# Side chains at the interface: a nanobody against a Kiloniella Rap1a protein

Target, a Rap1a immunity protein domain-containing protein from Kiloniella (possibly one domain of it): MKYIMLLIAALTLTACPHQASRQSLQTAYDLSRDSEYSGKEFYDRCSNTQTDTRENQRERDICTWYIANVTSNKDVKQITCHPQWPSARMRHDMVVDYMNKNPDIQHNTARQIIINAMNSRYPCS

Starting binder, a 124-residue nanobody: QVQLQESGGGLVQAGGSLRLSCAASEHIFFINIVGWFRQAPGKEREFVAAITLRDGSTYYADSVKGRFTISRDNAKRTQYLQMSSLKPEDTAVYYCAATFDPDFNPNPDQYDYWGQGTQVTVSS

A model of the two together, with the target as the first chain:
Amino acid sequence: MKYIMLLIAALTLTACPHQASRQSLQTAYDLSRDSEYSGKEFYDRCSNTQTDTRENQRERDICTWYIANVTSNKDVKQITCHPQWPSARMRHDMVVDYMNKNPDIQHNTARQIIINAMNSRYPCS
Amino acid sequence: QVQLQESGGGLVQAGGSLRLSCAASEHIFFINIVGWFRQAPGKEREFVAAITLRDGSTYYADSVKGRFTISRDNAKRTQYLQMSSLKPEDTAVYYCAATFDPDFNPNPDQYDYWGQGTQVTVSS
Repeated sequence: MKYIMLLIAALTLTACPHQASRQSLQTAYDLSRDSEYSGKEFYDRCSNTQTDTRENQRERDICTWYIANVTSNKDVKQITCHPQWPSARMRHDMVVDYMNKNPDIQHNTARQIIINAMNSRYPCS
Repeated sequence: QVQLQESGGGLVQAGGSLRLSCAASEHIFFINIVGWFRQAPGKEREFVAAITLRDGSTYYADSVKGRFTISRDNAKRTQYLQMSSLKPEDTAVYYCAATFDPDFNPNPDQYDYWGQGTQVTVSS
């Protein structure tokens, strides 16, 4: 809860965006701990191409945040070989591109998809 | 185009102090690290300071360590760079930057959001 409260305080600027931001941060936090987060839900959130609404922007931000947190996890770092330099947005774009090219991957968990995508782009050799 | 907004720059004599502020736009929903970078004329943008929002850890470039302090006011949702003992070589445009990445990296390419910059000029 301390982490979520700090993020909400850091991200909120107004009453309406504050409420929406807090709900989105709680969703992202819950997803980060869910080992069964479905690849289909993850793909739908990450690949939303409709950019005109605040809700669509929020969904992509949750996706980017989730990818950044998974790829920065110590256990995940031990089984991936991507360099540090790709930004959170670059990693997001790489993962989405991977899923677009591998539609069957949606049957896997979001965590496994991210690991596979990063290792496909940056092989451990 | 709504991004981060810096304020507090200006002209100050060597040995003086300034406090820079950074406010986030309402369209930036997730931030894990806020940082400050600077760029002097003819030079590359270089790292100055950063603070993680997760646990409050701070990082400083060697050139500013002990003179600059980065902090955050949760009530105002604003990040500050307190600059003390300013030197002429601190003269630059100072940029606020933010990233979704939870891991600190001083490389400006790792930052997803940038302010427009505020000029700091330190006269000798």

The site is mostly helical, with an adjoining loop at target Q84 to S87. At the start, the binder's CDR1 sets F30 among target residues including L25, I62 and W65, while CDR3 reaches from target D61 to the loop, R89 and R91. Numbering is sequential along each chain, not by an antibody scheme.

All structures and outcomes here are computed predictions, not measurements. Each trial alters the current lead, the best design so far.

## 1. S57->K

Is the S57->K variant predicted to bind the target more strongly?

Yes, it appears to, and it becomes the current lead. Neither serine nor lysine at this CDR2 position makes a steady target contact. The pose shifts, and the binder loses Q110's packing on target W85 and Y113's hydrogen bond to target R89. These contacts do not explain the gain.

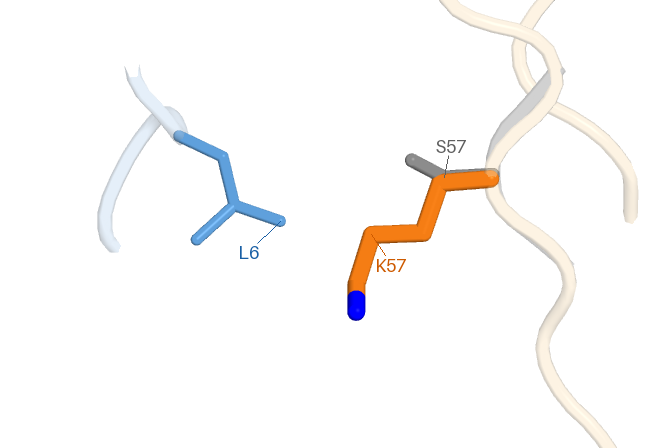
S57->K near target L6, with the old binder laid onto the new pose, the old side chain gray, the new one orange and the target blue. Each close-up shows one of several predicted models, with close polar atoms joined by dashes; the description keeps to bonds found in a majority of the models.

## 2. F100->Y

Would the F100->Y variant be expected to bind more weakly than the current lead, or more strongly?

More strongly, most likely, so the substitution is kept. In CDR3, phenylalanine packs on target D61, T64, W65, A88 and R89. Tyrosine stays against these residues and adds a hydrogen bond to D61, plausibly because its hydroxyl suits the carboxylate. The pose also shifts, and binder F29 meets target H18.

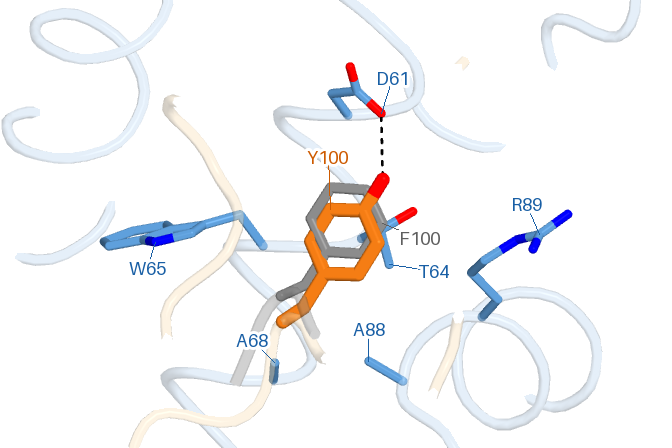
F100->Y with target D61, T64, W65, A68, A88 and R89.

## 3. I28->L

If I28->L goes into the binder, is the modelled complex more or less stable?

More stable, and this variant takes over as the current lead. Neither residue at this CDR1 position touches the target steadily, so the contacts offer no explanation. An indirect effect on the loop's shape is possible.

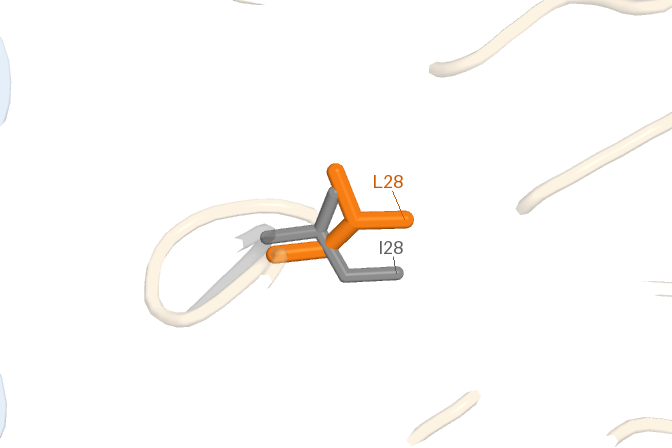
I28->L, with no target residue close enough to draw.

## 4. D109->E

Is D109->E predicted to strengthen binding?

No, it appears comparable, and the current lead stands. This CDR3 residue forms a backbone-to-backbone hydrogen bond with target S87 before and after. That probably explains why a longer side chain matters little.

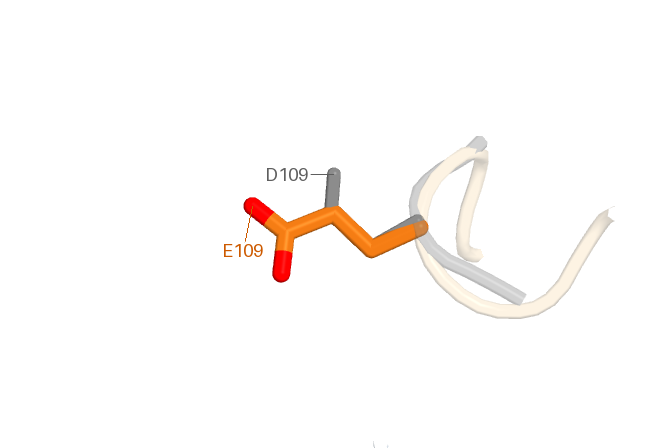
D109->E, with no target residue within drawing range.

## 5. Y100->W

Would Y100->W be expected to weaken binding or strengthen it?

Weaken it greatly, most likely, so tyrosine stays. Tryptophan packs on the same five target residues but lacks the hydrogen bond to D61. Binder D101 and N105 gain contacts, while D109 loses its bond to target S87 and D112 its packing on target A88. The larger ring may push CDR3 out of place.

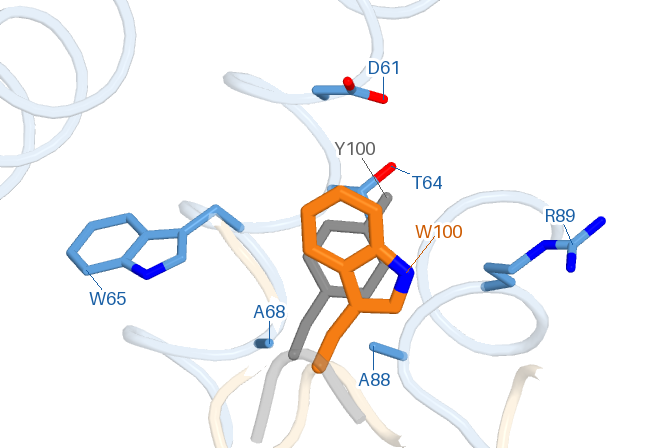
Y100->W among target D61, T64, W65, A68, A88 and R89.

## 6. H27->Y

With H27->Y, is the predicted complex more or less stable?

About equally stable, and the substitution is not kept. The CDR1 histidine rests against target H18, which tyrosine only grazes, while binder D101 gains a hydrogen bond to target S72. Either the H18 contact is worth little or the changes offset each other.

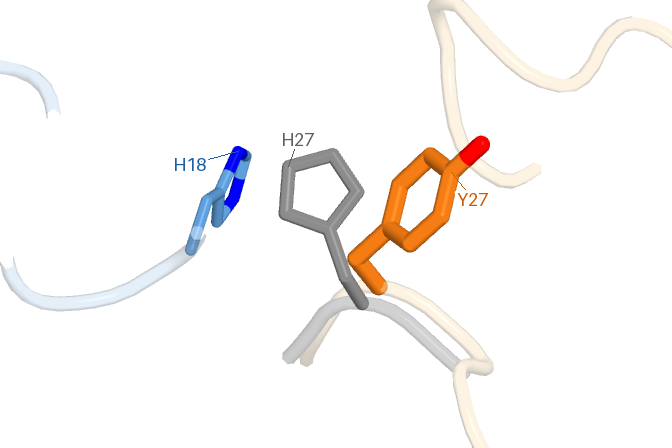
H27->Y beside target H18.

## 7. F30->I

Is the F30->I variant predicted to bind more strongly?

No, it appears to bind more weakly and is set aside. Like phenylalanine, isoleucine touches target S24, L25, D61, I62 and W65, and its backbone adds a hydrogen bond to D61. Binder F29 leaves target H18 and gains contacts with R58 and D61. A branched chain probably fills this largely hydrophobic patch less well than a flat ring.

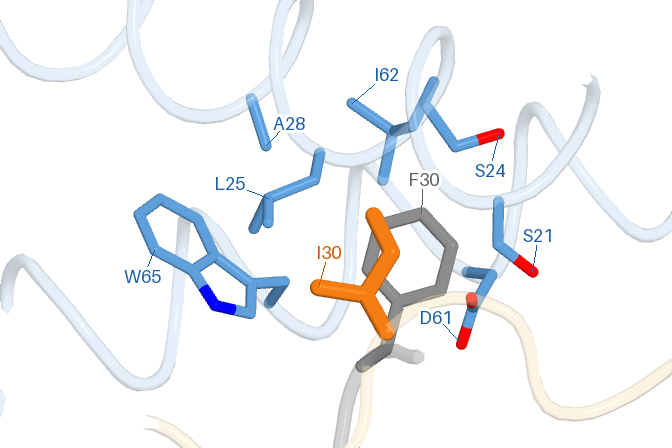
F30->I with target S21, S24, L25, A28, D61, I62 and W65.

## 8. F30->W

Would the F30->W variant be expected to bind more weakly or more strongly?

More weakly, most likely, so F30 remains. Tryptophan keeps phenylalanine's partners, reaches target A28 and hydrogen-bonds to D61. Binder Q110 regains target W85, but F29 again loses H18. Extra contacts need not mean a better fit, and the bulkier ring may disturb CDR1.

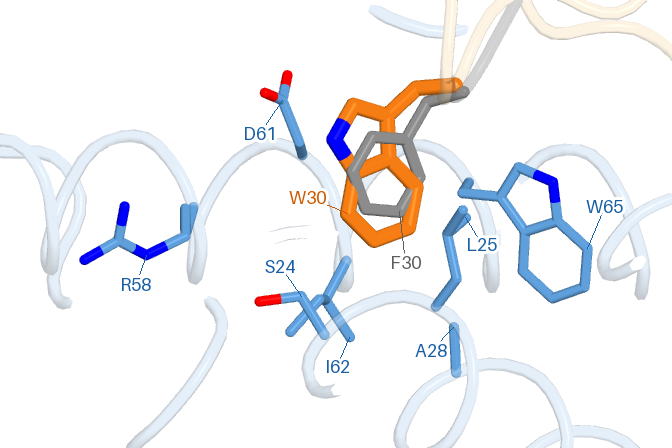
F30->W with target S24, L25, A28, R58, D61, I62 and W65.

## 9. D112->K

If D112->K goes in, is the modelled complex more or less stable?

Far less stable, and the variant is dropped. In the current lead, this CDR3 aspartate hydrogen-bonds to target S87 and the backbone of A88 and R89, packs on the latter two, and bonds to R89 through its own backbone. Lysine yields no reliable pose. It cannot accept hydrogen bonds as a carboxylate does, and its positive charge would plausibly repel R89.

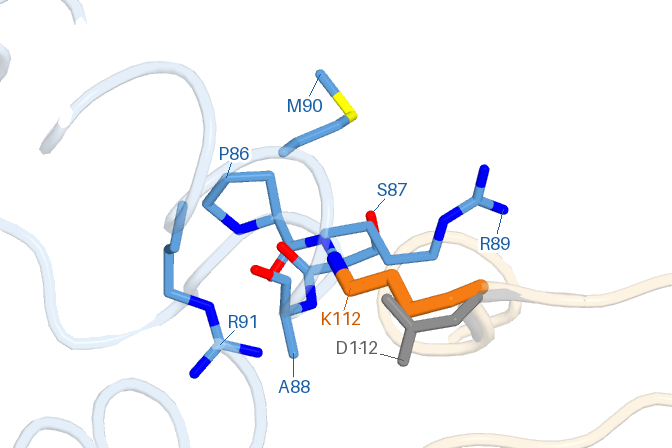
D112->K laid onto the earlier design's pose, with target P86 through R91.

## 10. D112->N

Does the prediction show stronger binding with D112->N?

No, it shows far weaker binding, and the current lead is unchanged. Asparagine is nearly aspartate's size but neutral, and again no dependable pose emerges. Target A88 and R89 begin a helix, where exposed backbone NH groups typically welcome a negative side chain, so the charge itself probably matters.

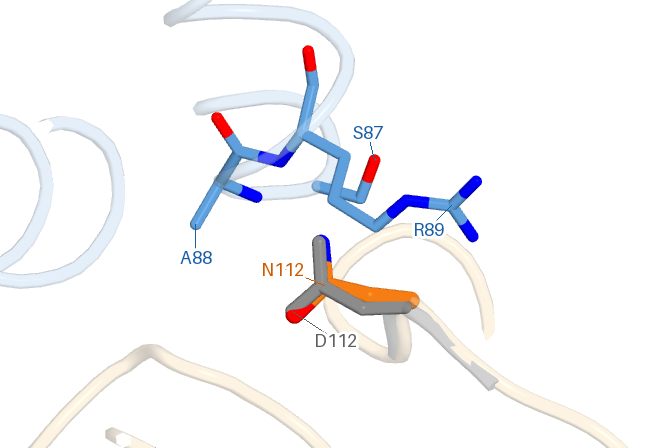
D112->N placed on the earlier design's pose, with target S87, A88 and R89.

## 11. D112->E

Would D112->E be expected to make binding weaker or stronger?

Much weaker, most likely, so aspartate stays. Glutamate keeps the charge but is one carbon longer, and it only brushes target S87, A88 and R89. The pose shifts: binder P102 and D103 gain contacts, but Y100 and Y113 lose target R89, and D109 loses S87. The position seems to need both the charge and the short reach.

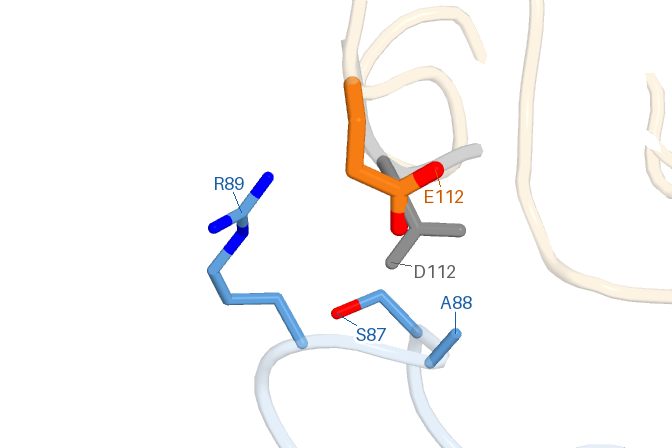
D112->E beside target S87, A88 and R89.

## 12. F29->Y

Does F29->Y leave the predicted complex more or less stable?

About as stable, and the current lead keeps F29. Both rings at this CDR1 position lie against target H18, S21 and R22, and tyrosine adds hydrogen bonds to H18, including its backbone. These may merely replace bonds to water.

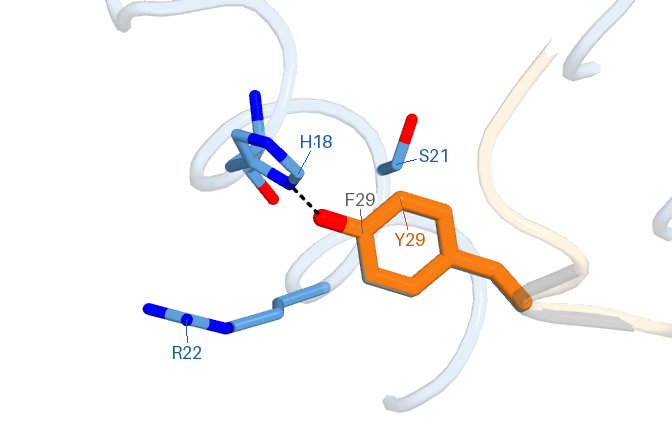
F29->Y with target H18, S21 and R22.

## 13. Y100->M

Is the Y100->M variant predicted to bind more strongly?

No, it appears weaker and is not adopted. Methionine touches target D61, T64 and W65 but loses A88, R89 and the hydrogen bond to D61. Binder D109, D112 and Y113 also lose contacts with target S87 to R89, despite gains by F29, D101 and P102. A slim, flexible chain probably bridges the two parts of the site poorly.

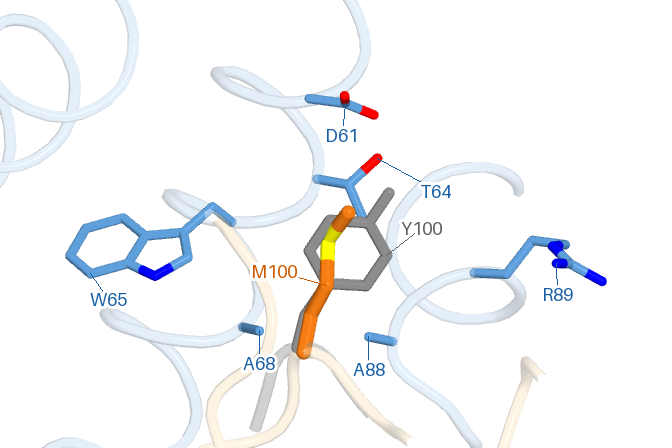
Y100->M with target D61, T64, W65, A68, A88 and R89.

## 14. D109->N

Would the D109->N variant be expected to bind more weakly or more strongly?

Probably neither, and aspartate is retained. The backbone bond to target S87 survives, and binder D101 gains a hydrogen bond to target S72. As with glutamate, the result suggests that position 109 contributes mainly through its backbone.

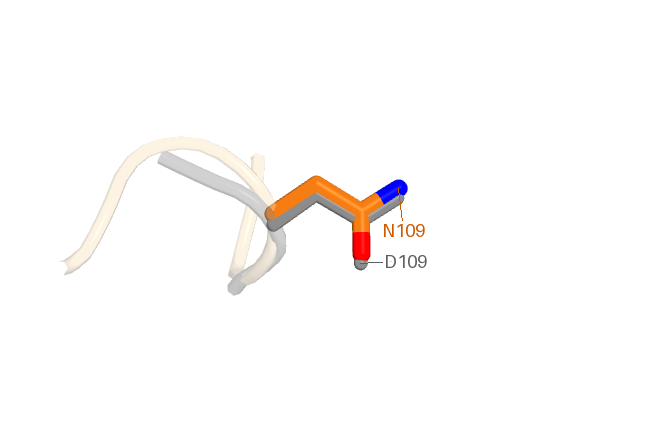
D109->N, with no target residue near enough to show.

## 15. Y100->H

If Y100->H goes in, is the modelled complex more or less stable?

Less stable, so the current lead holds. Histidine rests on target D61, T64 and W65 without hydrogen-bonding to D61 or reaching A88 and R89. As the pose shifts, binder F29 trades target H18 and S21 for R54 and R58, H27 meets R54, and D109 loses S87. This polar ring seems too short to replace tyrosine.

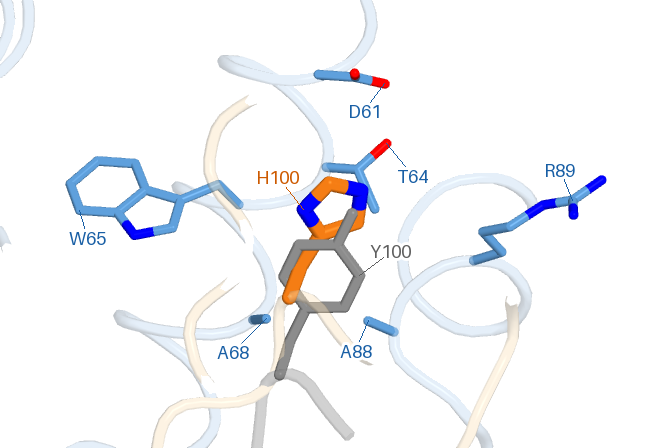
Y100->H among target D61, T64, W65, A68, A88 and R89.

## 16. Y100->F

Is Y100->F predicted to improve binding?

No, binding appears weaker, and tyrosine is kept. Restoring phenylalanine preserves packing on all five target residues and removes only the hydrogen bond to D61. This is the cleanest evidence that the hydroxyl accounts for tyrosine's advantage.

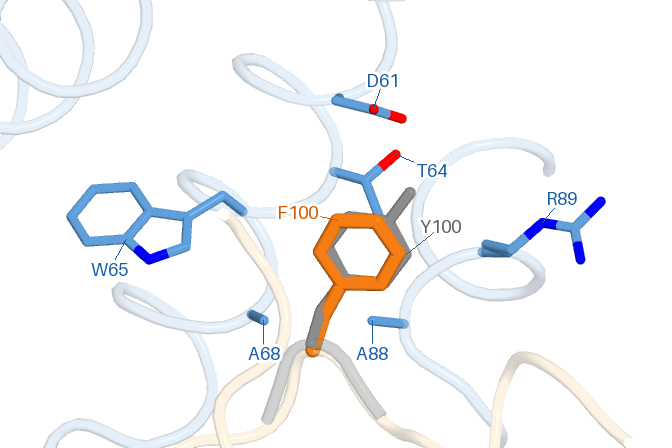
Y100->F with target D61, T64, W65, A68, A88 and R89.

## 17. F30->V

Would F30->V be expected to weaken binding or strengthen it?

Weaken it, most likely, and it is not carried forward. Valine keeps target S24, L25, D61 and W65 but no longer reaches I62. Binder H27 gains target Q57, while F29 loses H18 and D109 loses S87. Valine probably underfills the patch.

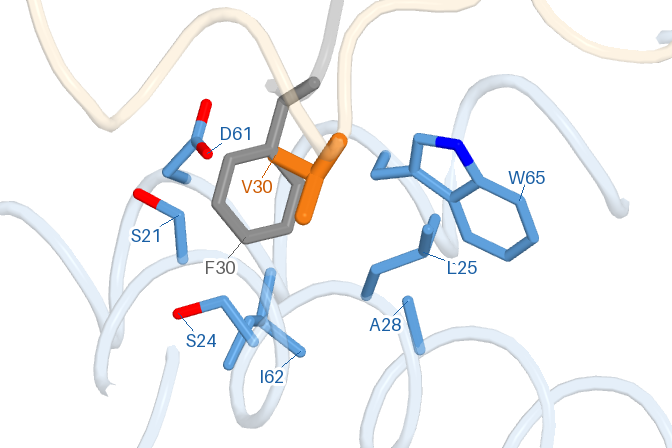
F30->V with target S21, S24, L25, A28, D61, I62 and W65.

## What this target wants from a binder

The best design carries S57->K + F100->Y + I28->L and is predicted to bind far more strongly than the start, with a confidently modelled interface.

Its sequence: QVQLQESGGGLVQAGGSLRLSCAASEHLFFINIVGWFRQAPGKEREFVAAITLRDGKTYYADSVKGRFTISRDNAKRTQYLQMSSLKPEDTAVYYCAATYDPDFNPNPDQYDYWGQGTQVTVSS

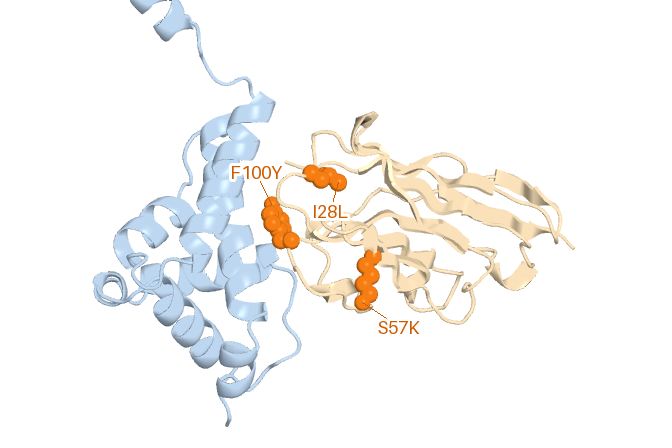
The final complex, with the target pale blue, the binder pale orange and side chains that differ from the start as orange spheres.

The predictions favor three binder anchors. Position 30 does best with phenylalanine against target L25, I62 and W65, ahead of both smaller and larger side chains. Position 100 does best with tyrosine, its ring spanning target W65 to A88 and R89 and its hydroxyl bonded to D61. Position 112 calls for aspartate, short and negative, at target S87 to R89.

Binder positions 27, 29 and 109 tolerate the similar residues tried, and K57 and L28 are favored for reasons the contacts leave open. The predictions argue most strongly against tryptophan at 100 and against reversing, removing or extending the charge at 112. They also caution against choosing a side chain simply because it adds contacts.